The binder covered a helical surface of the target, a transposase IS891/IS1136/IS1341 domain-containing protein, where leucine, isoleucine and phenylalanine side chains lay among lysines and other polar residues. It was a 119-residue nanobody, and all three of its CDR loops touched this surface.

Target sequence: MLIEISNGELVDKVSILEIKNKKIAQKEKRKNVEKEYTYLKKKMKIIGIRSQSKEYKNLFEINLKIWNLEDKIRQIEKKKNFGNEFINLARSIYFQNDKRAILKKQINIKTNSLFSEEKELPNYK

Starting nanobody: EVQLVESGGGLVQAGGSLRLSCAASGFISTLDLVGWYRQAPGKQRVVVASIFGETVTIYPDSVKGRFTISRDNAKNTVYLQMNSLKPEDTAVYYCAKDGDDGLVINFHWGQGTQVTVSS

Here is the predicted structure of the unmutated complex.
């Protein structure tokens, strides 16, 4: 059974995989990430989004901020310090996730308009 | 780091209009959330307009249809056009943007500009 995802979710996932490629130290885990990254990057090109596209760069930047904030909140969780710093990090992650959602919606609008004017690609599935 | 300076406040009669400007000393990223806030005497500071990117705008119901936020990224300036002003719009108006690191504690705030709407 195939499950369709939005074009915004596709671009978002590719950007997260690029971050994982740069951040994960273990070679075996990087091999798995690189395989999925390479495959989904080809699908991203089909919808007209490339790594140099503004839409991709914006999602990558937001996802990198979220990655760094989540890394920080995990360090505070290890110390069991649930004071104001923890609360501020949680709120910051919420704000960045709202931006991420807006960027994904904008990609859906841009790429859906493009597809509604053209035939579906034969190998889209 | 980045300094924000508001201008354009003043005294206006009810039903009138004002345009506030927020000049930044440096670059305002299109990924920054930028907003206008107001604080009336004895009340908490509340948001009255927000902009993300160039076109995504958010307004509370109390000002929707009367206030318009916009930005000119080439001039590093954000504007608030206020129309059909009411006495309850009297407040100090502040502009703010989020910081580069995404932390809410590192929001940049201006010093504020007074808006007074006489009945």
């Amino acid at each position: 059974m195939l499950i369709e995802i939005s074009n915004g979710e596709l671009v978002d996932k590719v950007s997260i995989l690029e971050i994982k490629n740069k951040k994960i130290a273990q070679k075996e885990k990087r091999k798995n990430v690189e395989k999925e990254y390479t495959y989904l990057k080809k699908k991203m090109k089909i919808i007209g989004i490339r790594s140099q596209s503004k839409e991709y760069k914006n999602l990558f930047e937001i996802n990198l901020k979220i990655w760094n904030l989540e890394d920080k909140i995990r360090q505070i969780e290890k110390k069991k310090n649930f004071g104001n710093e923890f609360i501020n990090l949680a709120r910051s992650i919420y704000f960045q996730n709202d931006k991420r959602a807006i960027l994904k919606k904008q990609i859906n609008i841009k790429t859906n308009s493009l597809f509604s004017e053209e035939k579906e690609l034969p190998n889209y599935k | 780091e980045v300094q924000l300076v508001e201008s354009g406040g003043g005294l206006v009669q009810a039903g009138g209009s004002l345009r506030l400007s927020c000049a930044a000393s440096g670059f305002i990223s299109t990924l920054d959330l930028v907003g206008w806030y107001r604080q009336a005497p004895g009340k908490q500071r509340v948001v009255v307009a927000s902009i993300f990117g160039e076109t995504v705008t958010i307004y509370p119901d109390s000002v929707k249809g009367r206030f318009t936020i916009s930005r000119d990224n080439a001039k590093n300036t954000v504007y608030l056009q206020m129309n059909s002003l009411k006495p309850e719009d009297t407040a100090v108006y502040y502009c703010a943007k989020d910081g580069d690191d995404g932390l809410v504690i590192n929001f940049h705030w201006g010093q504020g500009t007074q808006v007074t709407v006489s009945s």

Every structure and effect on binding reported here came from computation, not experiment. Residues were numbered sequentially along each chain, not by an antibody scheme. Each trial mutated the parent sequence, meaning the best design up to that point.

## Trial 1: L33I, F52V, V104P

Binder L33 grazed target K99, and binder F52 rested against target K99, I102 and L103. In CDR3, V104 contacted target N88, R91, S92 and F95, with a backbone hydrogen bond to S92. Scoring the three mutations suggested far poorer binding, and the parent sequence was kept. No reliable pose emerged. Proline lacks a backbone NH and may have disrupted the bond to S92, but its effect was not isolated.

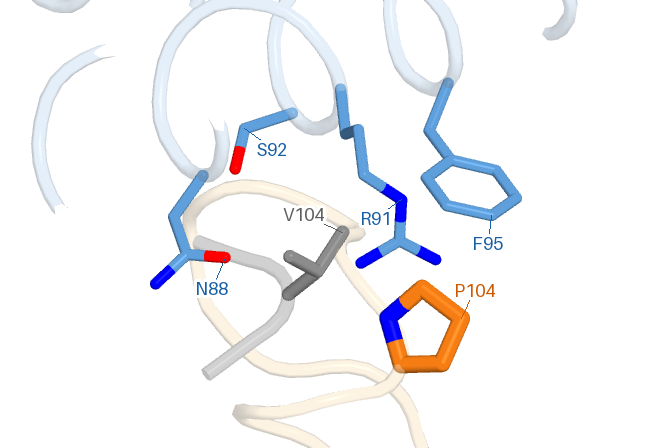
V104P laid onto the parent's pose near target N88, R91, S92 and F95, with the old side chain gray, the new one orange and target residues blue. Each close-up shows one of several predicted models, with close polar atoms joined by dashes; the text counts only contacts that most of the models share.

## Trial 2: D32Y, D98A, G102L

Target K99 lightly touched binder D32 and formed a salt bridge with binder D98, while the backbone of binder G102 hydrogen-bonded to target S92. Engineered into the parent sequence, these mutations greatly loosened predicted binding and were dropped. The variant could not be placed with confidence. Losing the charge pair or crowding the loop at the glycine could each have contributed.

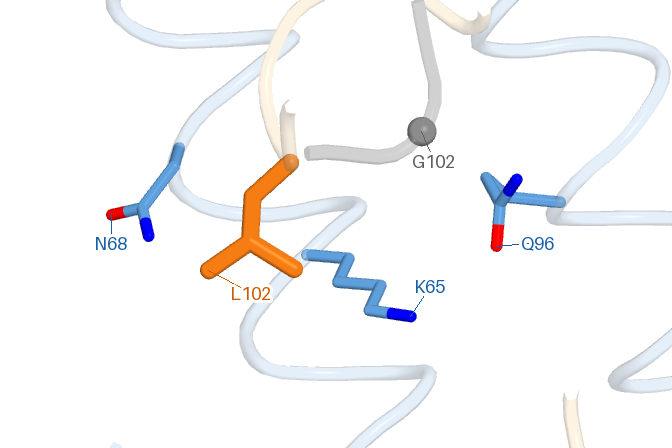
G102L laid onto the parent's pose, with target K65, N68 and Q96.

## Trial 3: F52D, G102Q, V104Q

Binder F52 and V104 covered the target patches around I102 and F95, respectively, and binder G102 bonded to target S92. Compared with the parent sequence, this variant was predicted to reduce affinity sharply and was discarded. Its pose was uncertain. Polar replacements probably suited those largely nonpolar patches poorly.

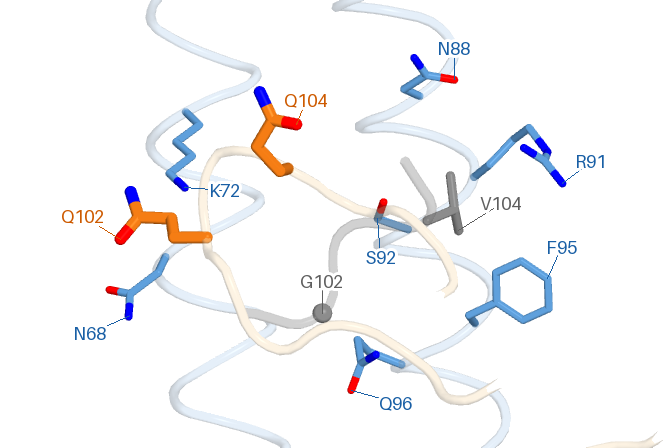
V104Q and G102Q overlaid on the parent's pose, with target N88, S92, F95 and Q96.

## Trial 4: F52W, D101Y, V104Y

Larger aromatics replaced binder F52, which lay on target K99, I102 and L103; binder D101, which brushed target L69; and binder V104, beside target S92 and F95. With these mutations, the modelled association seemed to deteriorate severely, so the parent sequence stood. No dependable pose was obtained. The rings may have been too bulky, though none could be blamed individually.

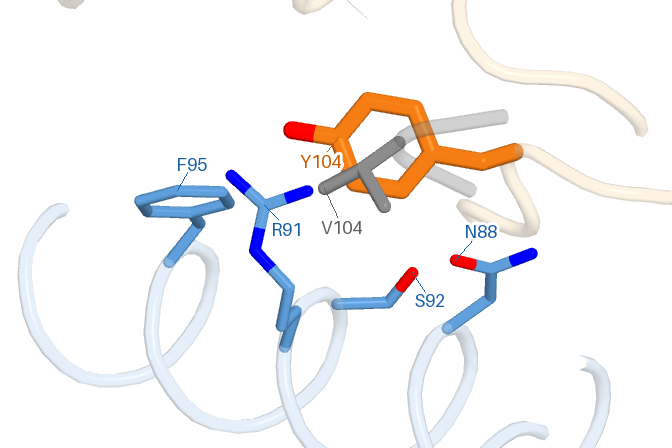
V104Y with target N88, R91, S92 and F95.

## Trial 5: I58K

Binder I58, in CDR2, had no consistent contact with the target. The prediction for the I58K variant was better binding, and it became the parent sequence. The lysine hydrogen-bonded to the backbone of target L121 and P122 and lay against L121 and N123. Binder D98 also gained a hydrogen bond to target Q96. Lysine's length and terminal amine probably let it engage carbonyls that isoleucine could not.

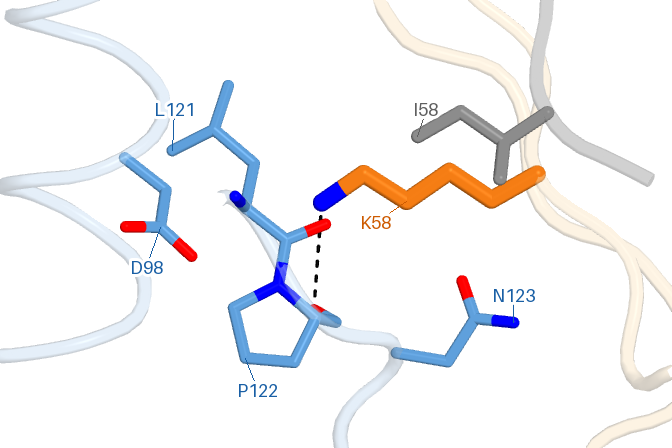
I58K with target L121, P122 and N123.

## Trial 6: D98E

Binder D98 formed a salt bridge with target K99 and a hydrogen bond with Q96. Scoring D98E suggested essentially unchanged binding, and it was not adopted. Glutamate kept both interactions and added a salt bridge to target K65, but binder D100 lost its backbone hydrogen bond to that lysine. The gain and loss may have cancelled.

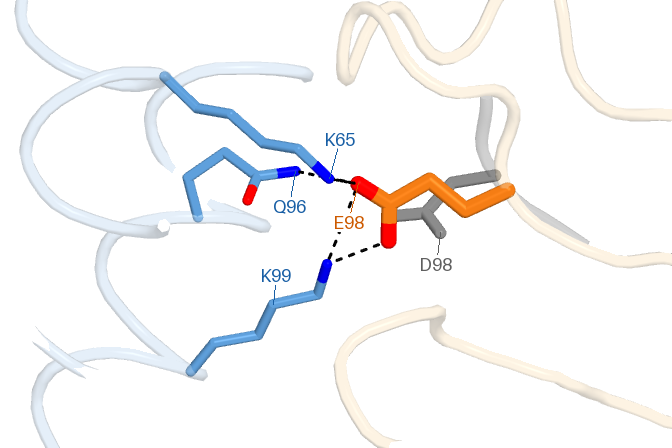
D98E with target K65, Q96 and K99.

## Trial 7: F52I, D98N, L103Q

Binder F52 contacted target K99, I102 and L103, and binder D98 engaged target Q96 and K99. The binder's own L103 sat against target L69 and L89. Introduced into the parent sequence, the mutations greatly weakened computed binding and were rejected. No trustworthy pose remained. Removing a ring, a charge and a hydrophobic contact together probably cost too much.

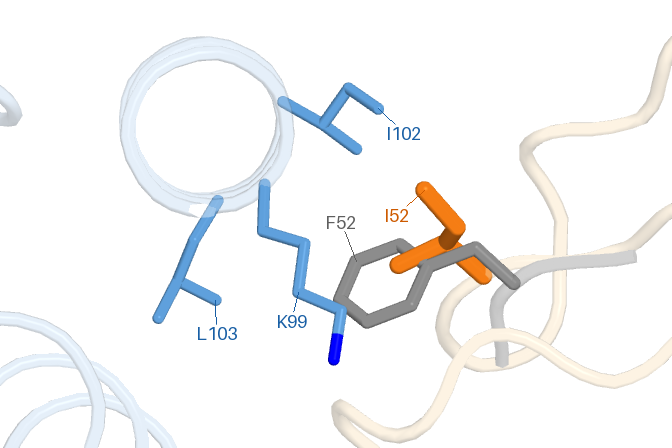
F52I with target K99, I102 and L103.

## Trial 8: G53L

Binder G53, in CDR2, made no lasting target contact. Compared with the parent sequence, G53L was predicted to roughly preserve affinity and was set aside. The leucine reached target L103, while binder D98 lost its hydrogen bond to target Q96. There appeared to be room for a nonpolar side chain, without a net benefit.

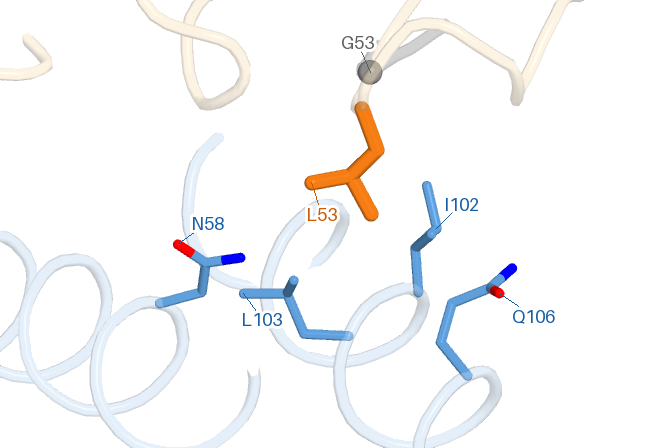
G53L with target N58, I102, L103 and Q106.

## Trial 9: Y59N

The backbone of binder Y59 hydrogen-bonded to target N123. With Y59N, the predicted association seemed to hold, and the parent sequence was retained. The asparagine had no steady partner, and binder K58 lost its bond to the target L121 backbone. Binder T55 replaced V56 against target I102. This edge of CDR2 apparently tolerated some rearrangement.

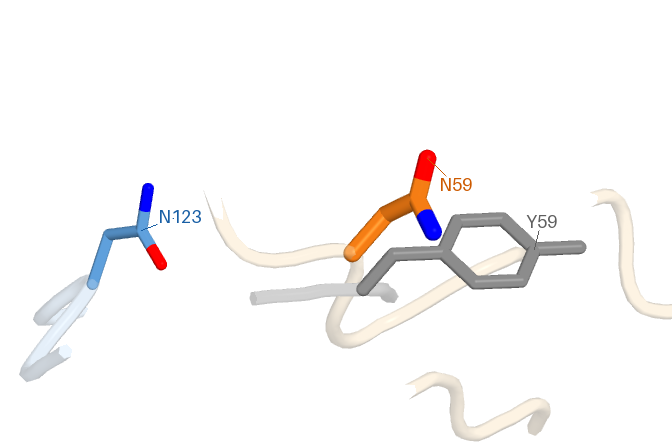
Y59N with target N123.

## Trial 10: D100W, G102Q, V104S

Binder D100 bonded through its backbone to target K65, and binder G102 now only skimmed target K65, L69, S92 and Q96. Binder V104 held the target patch around S92 and F95. This variant was predicted to bind worse and was dropped.

The pose shifted. Binder W100 leaned on target K65 and binder I105 on target N88, but Q102 and S104 in the same loop found no stable contact. Binder K58 and D98 also lost interactions. Giving up the valine's packing was one plausible cause.

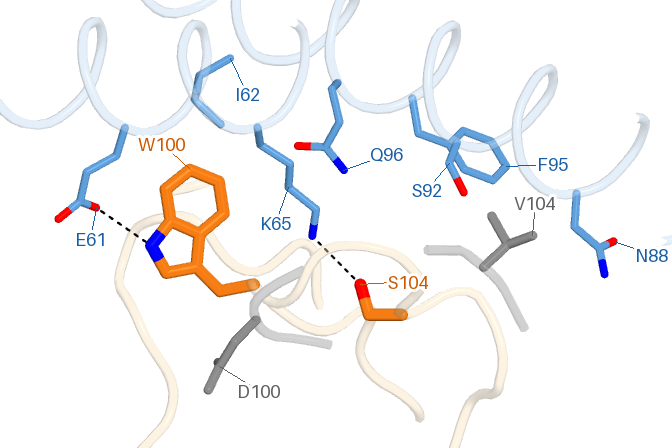
D100W and V104S with target K65, N88, S92 and F95.

## Trial 11: D101P, L103F, F107Y

In CDR3, binder D101 barely reached target L69, binder L103 contacted target L69 and L89, and binder F107 lay on target F95. Scoring these mutations suggested poorer binding, leaving the parent sequence in place.

In the shifted pose, binder F103 met target S92 and F95, while binder P101 and Y107 made no consistent contact. Binder D98, D100 and V104 lost interactions with target Q96, K65 and N88, respectively. Proline may have reshaped the loop, or the added hydroxyl may have suited the F95 patch poorly.

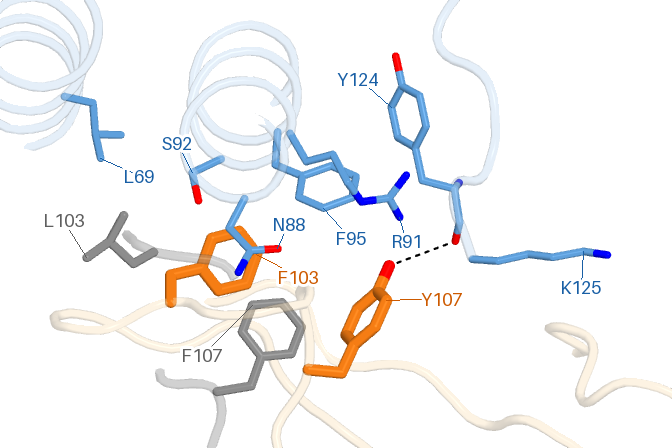
L103F and F107Y with target L69, N88, S92 and F95.

## Trial 12: L33I, G53L, I105N

Binder L33 and I105 made only glancing contact with target K99 and N88, respectively, and binder G53 had no steady partner. Engineered into the parent sequence, the mutations tightened predicted binding, and all three were carried forward.

Binder I33, L53 and N105 settled against target K99, L103 and N88, respectively. Binder F52 lost contact with target L103, and binder D98 lost its bond to target Q96. Since G53L alone had been neutral, the gain probably involved one or both of the other mutations.

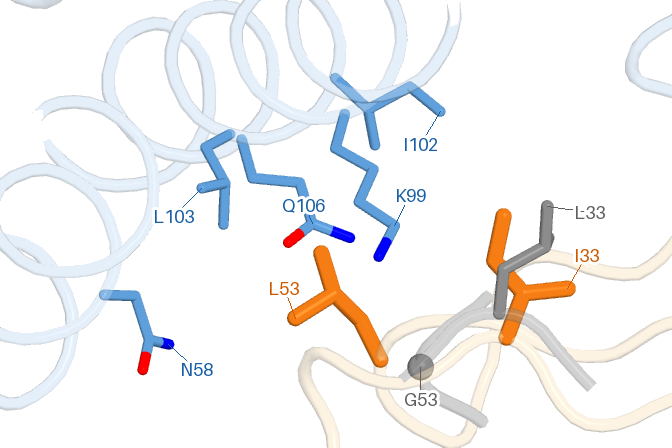
L33I and G53L with target K99, I102 and L103.

## Trial 13: L31N, D98E, L103F

Binder L31 lay against target N58, E61, I62 and L103, with a backbone hydrogen bond to K99. Binder D98 paired with target K99, and binder L103 touched target L69 and L89. Compared with the parent sequence, the variant was predicted to enhance affinity, and it became the new parent.

Binder N31 kept the bond to target K99 and added hydrogen bonds to E61 and the N58 backbone. Binder E98 bridged target K65 and K99 and bonded to Q96, while binder F103 rested on target N88 and L89. Binder N105 gained a hydrogen bond to target N88, and binder D32 paired with target K65, although close to the like-charged E61. Binder D100 lost its bond to target K65, and binder V104 its contact with target R91. The richer polar network likely helped, but no single mutation could be credited.

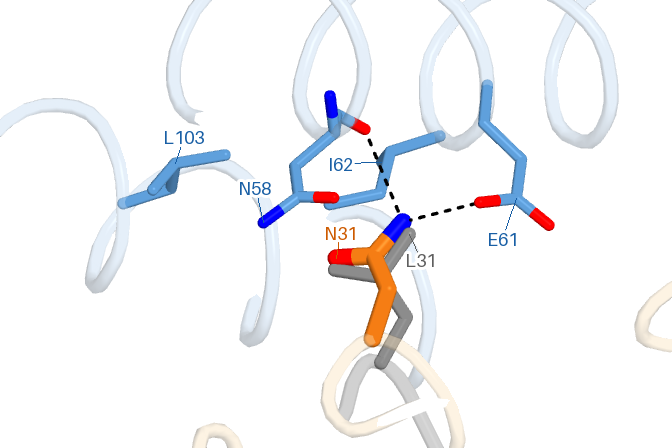
L31N with target N58, E61, I62 and L103.

## Trial 14: I33W

Binder I33 sat against target K99. With I33W, the computed association seemed to hold, and isoleucine was kept. Tryptophan contacted the same lysine, suggesting that the extra bulk fitted but found nothing more to engage.

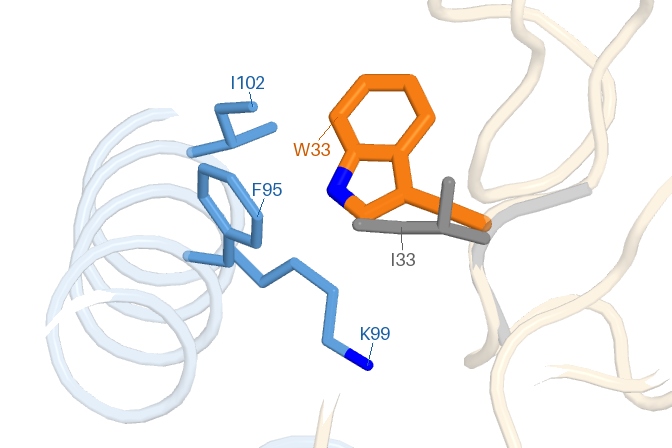
I33W with target F95, K99 and I102.

## Trial 15: F103L

Binder F103 contacted target N88 and L89. The F103L variant was expected to bind about as well, so the parent sequence stayed. Leucine touched target L69 and L89. Binder T30 gained a hydrogen bond to target K54, and binder I33 and E98 reached target F95. Target N88 lost its packing with binder V104 and its hydrogen bond with N105. Either hydrophobic residue seemed adequate, implying that L103F had not driven the gain in trial 13.

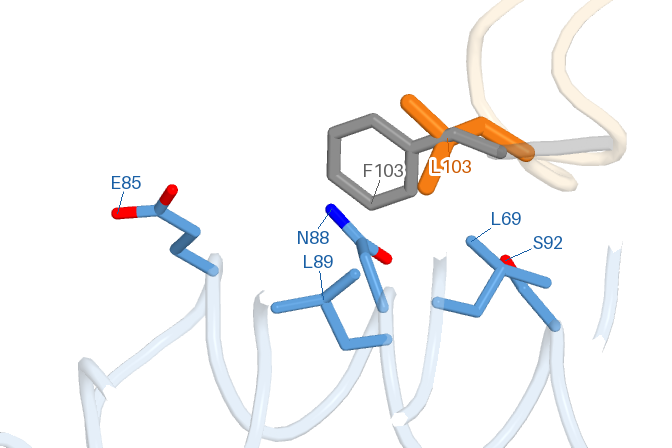
F103L with target L69, N88 and L89.

## What the predictions favored

The best design came from trial 13 and was predicted to bind far better than the start, with a confidently modelled interface. It carried L31N, L33I, G53L, I58K, D98E, L103F and I105N.

Final nanobody: EVQLVESGGGLVQAGGSLRLSCAASGFISTNDIVGWYRQAPGKQRVVVASIFLETVTKYPDSVKGRFTISRDNAKNTVYLQMNSLKPEDTAVYYCAKEGDDGFVNNFHWGQGTQVTVSS

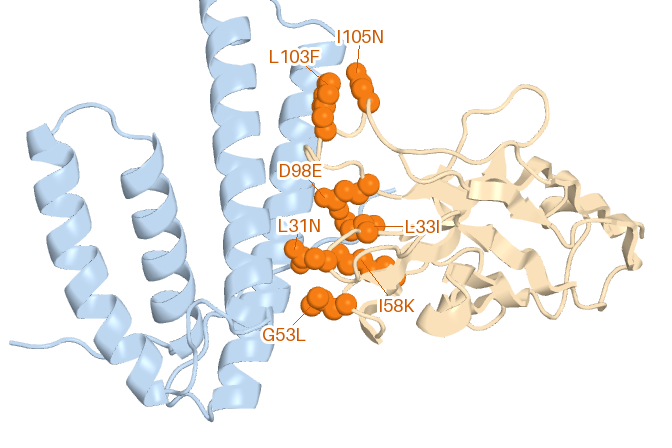
The whole final complex, with the target pale blue, the binder pale orange and side chains that differ from the start as orange spheres.

The predictions favored nonpolar anchors: binder F52 on target K99 and I102, a compact V104 against target S92 and F95, and leucine or phenylalanine at binder position 103 beside target L89. They also favored an acid at binder position 98 facing target K99, and combinations that placed asparagines at binder positions 31 and 105 near target E61 and N88. Lysine at binder position 58 was the only single mutation to improve predicted binding, although its contacts were not among the main ones in the final model.

Extra bulk alone at binder positions 33 or 53 was tolerated without benefit. The changes to avoid were replacing binder F52, G102 or V104, neutralizing position 98, and putting proline in CDR3. Every such variant was predicted to bind worse, though each carried several mutations, leaving the individual costs uncertain.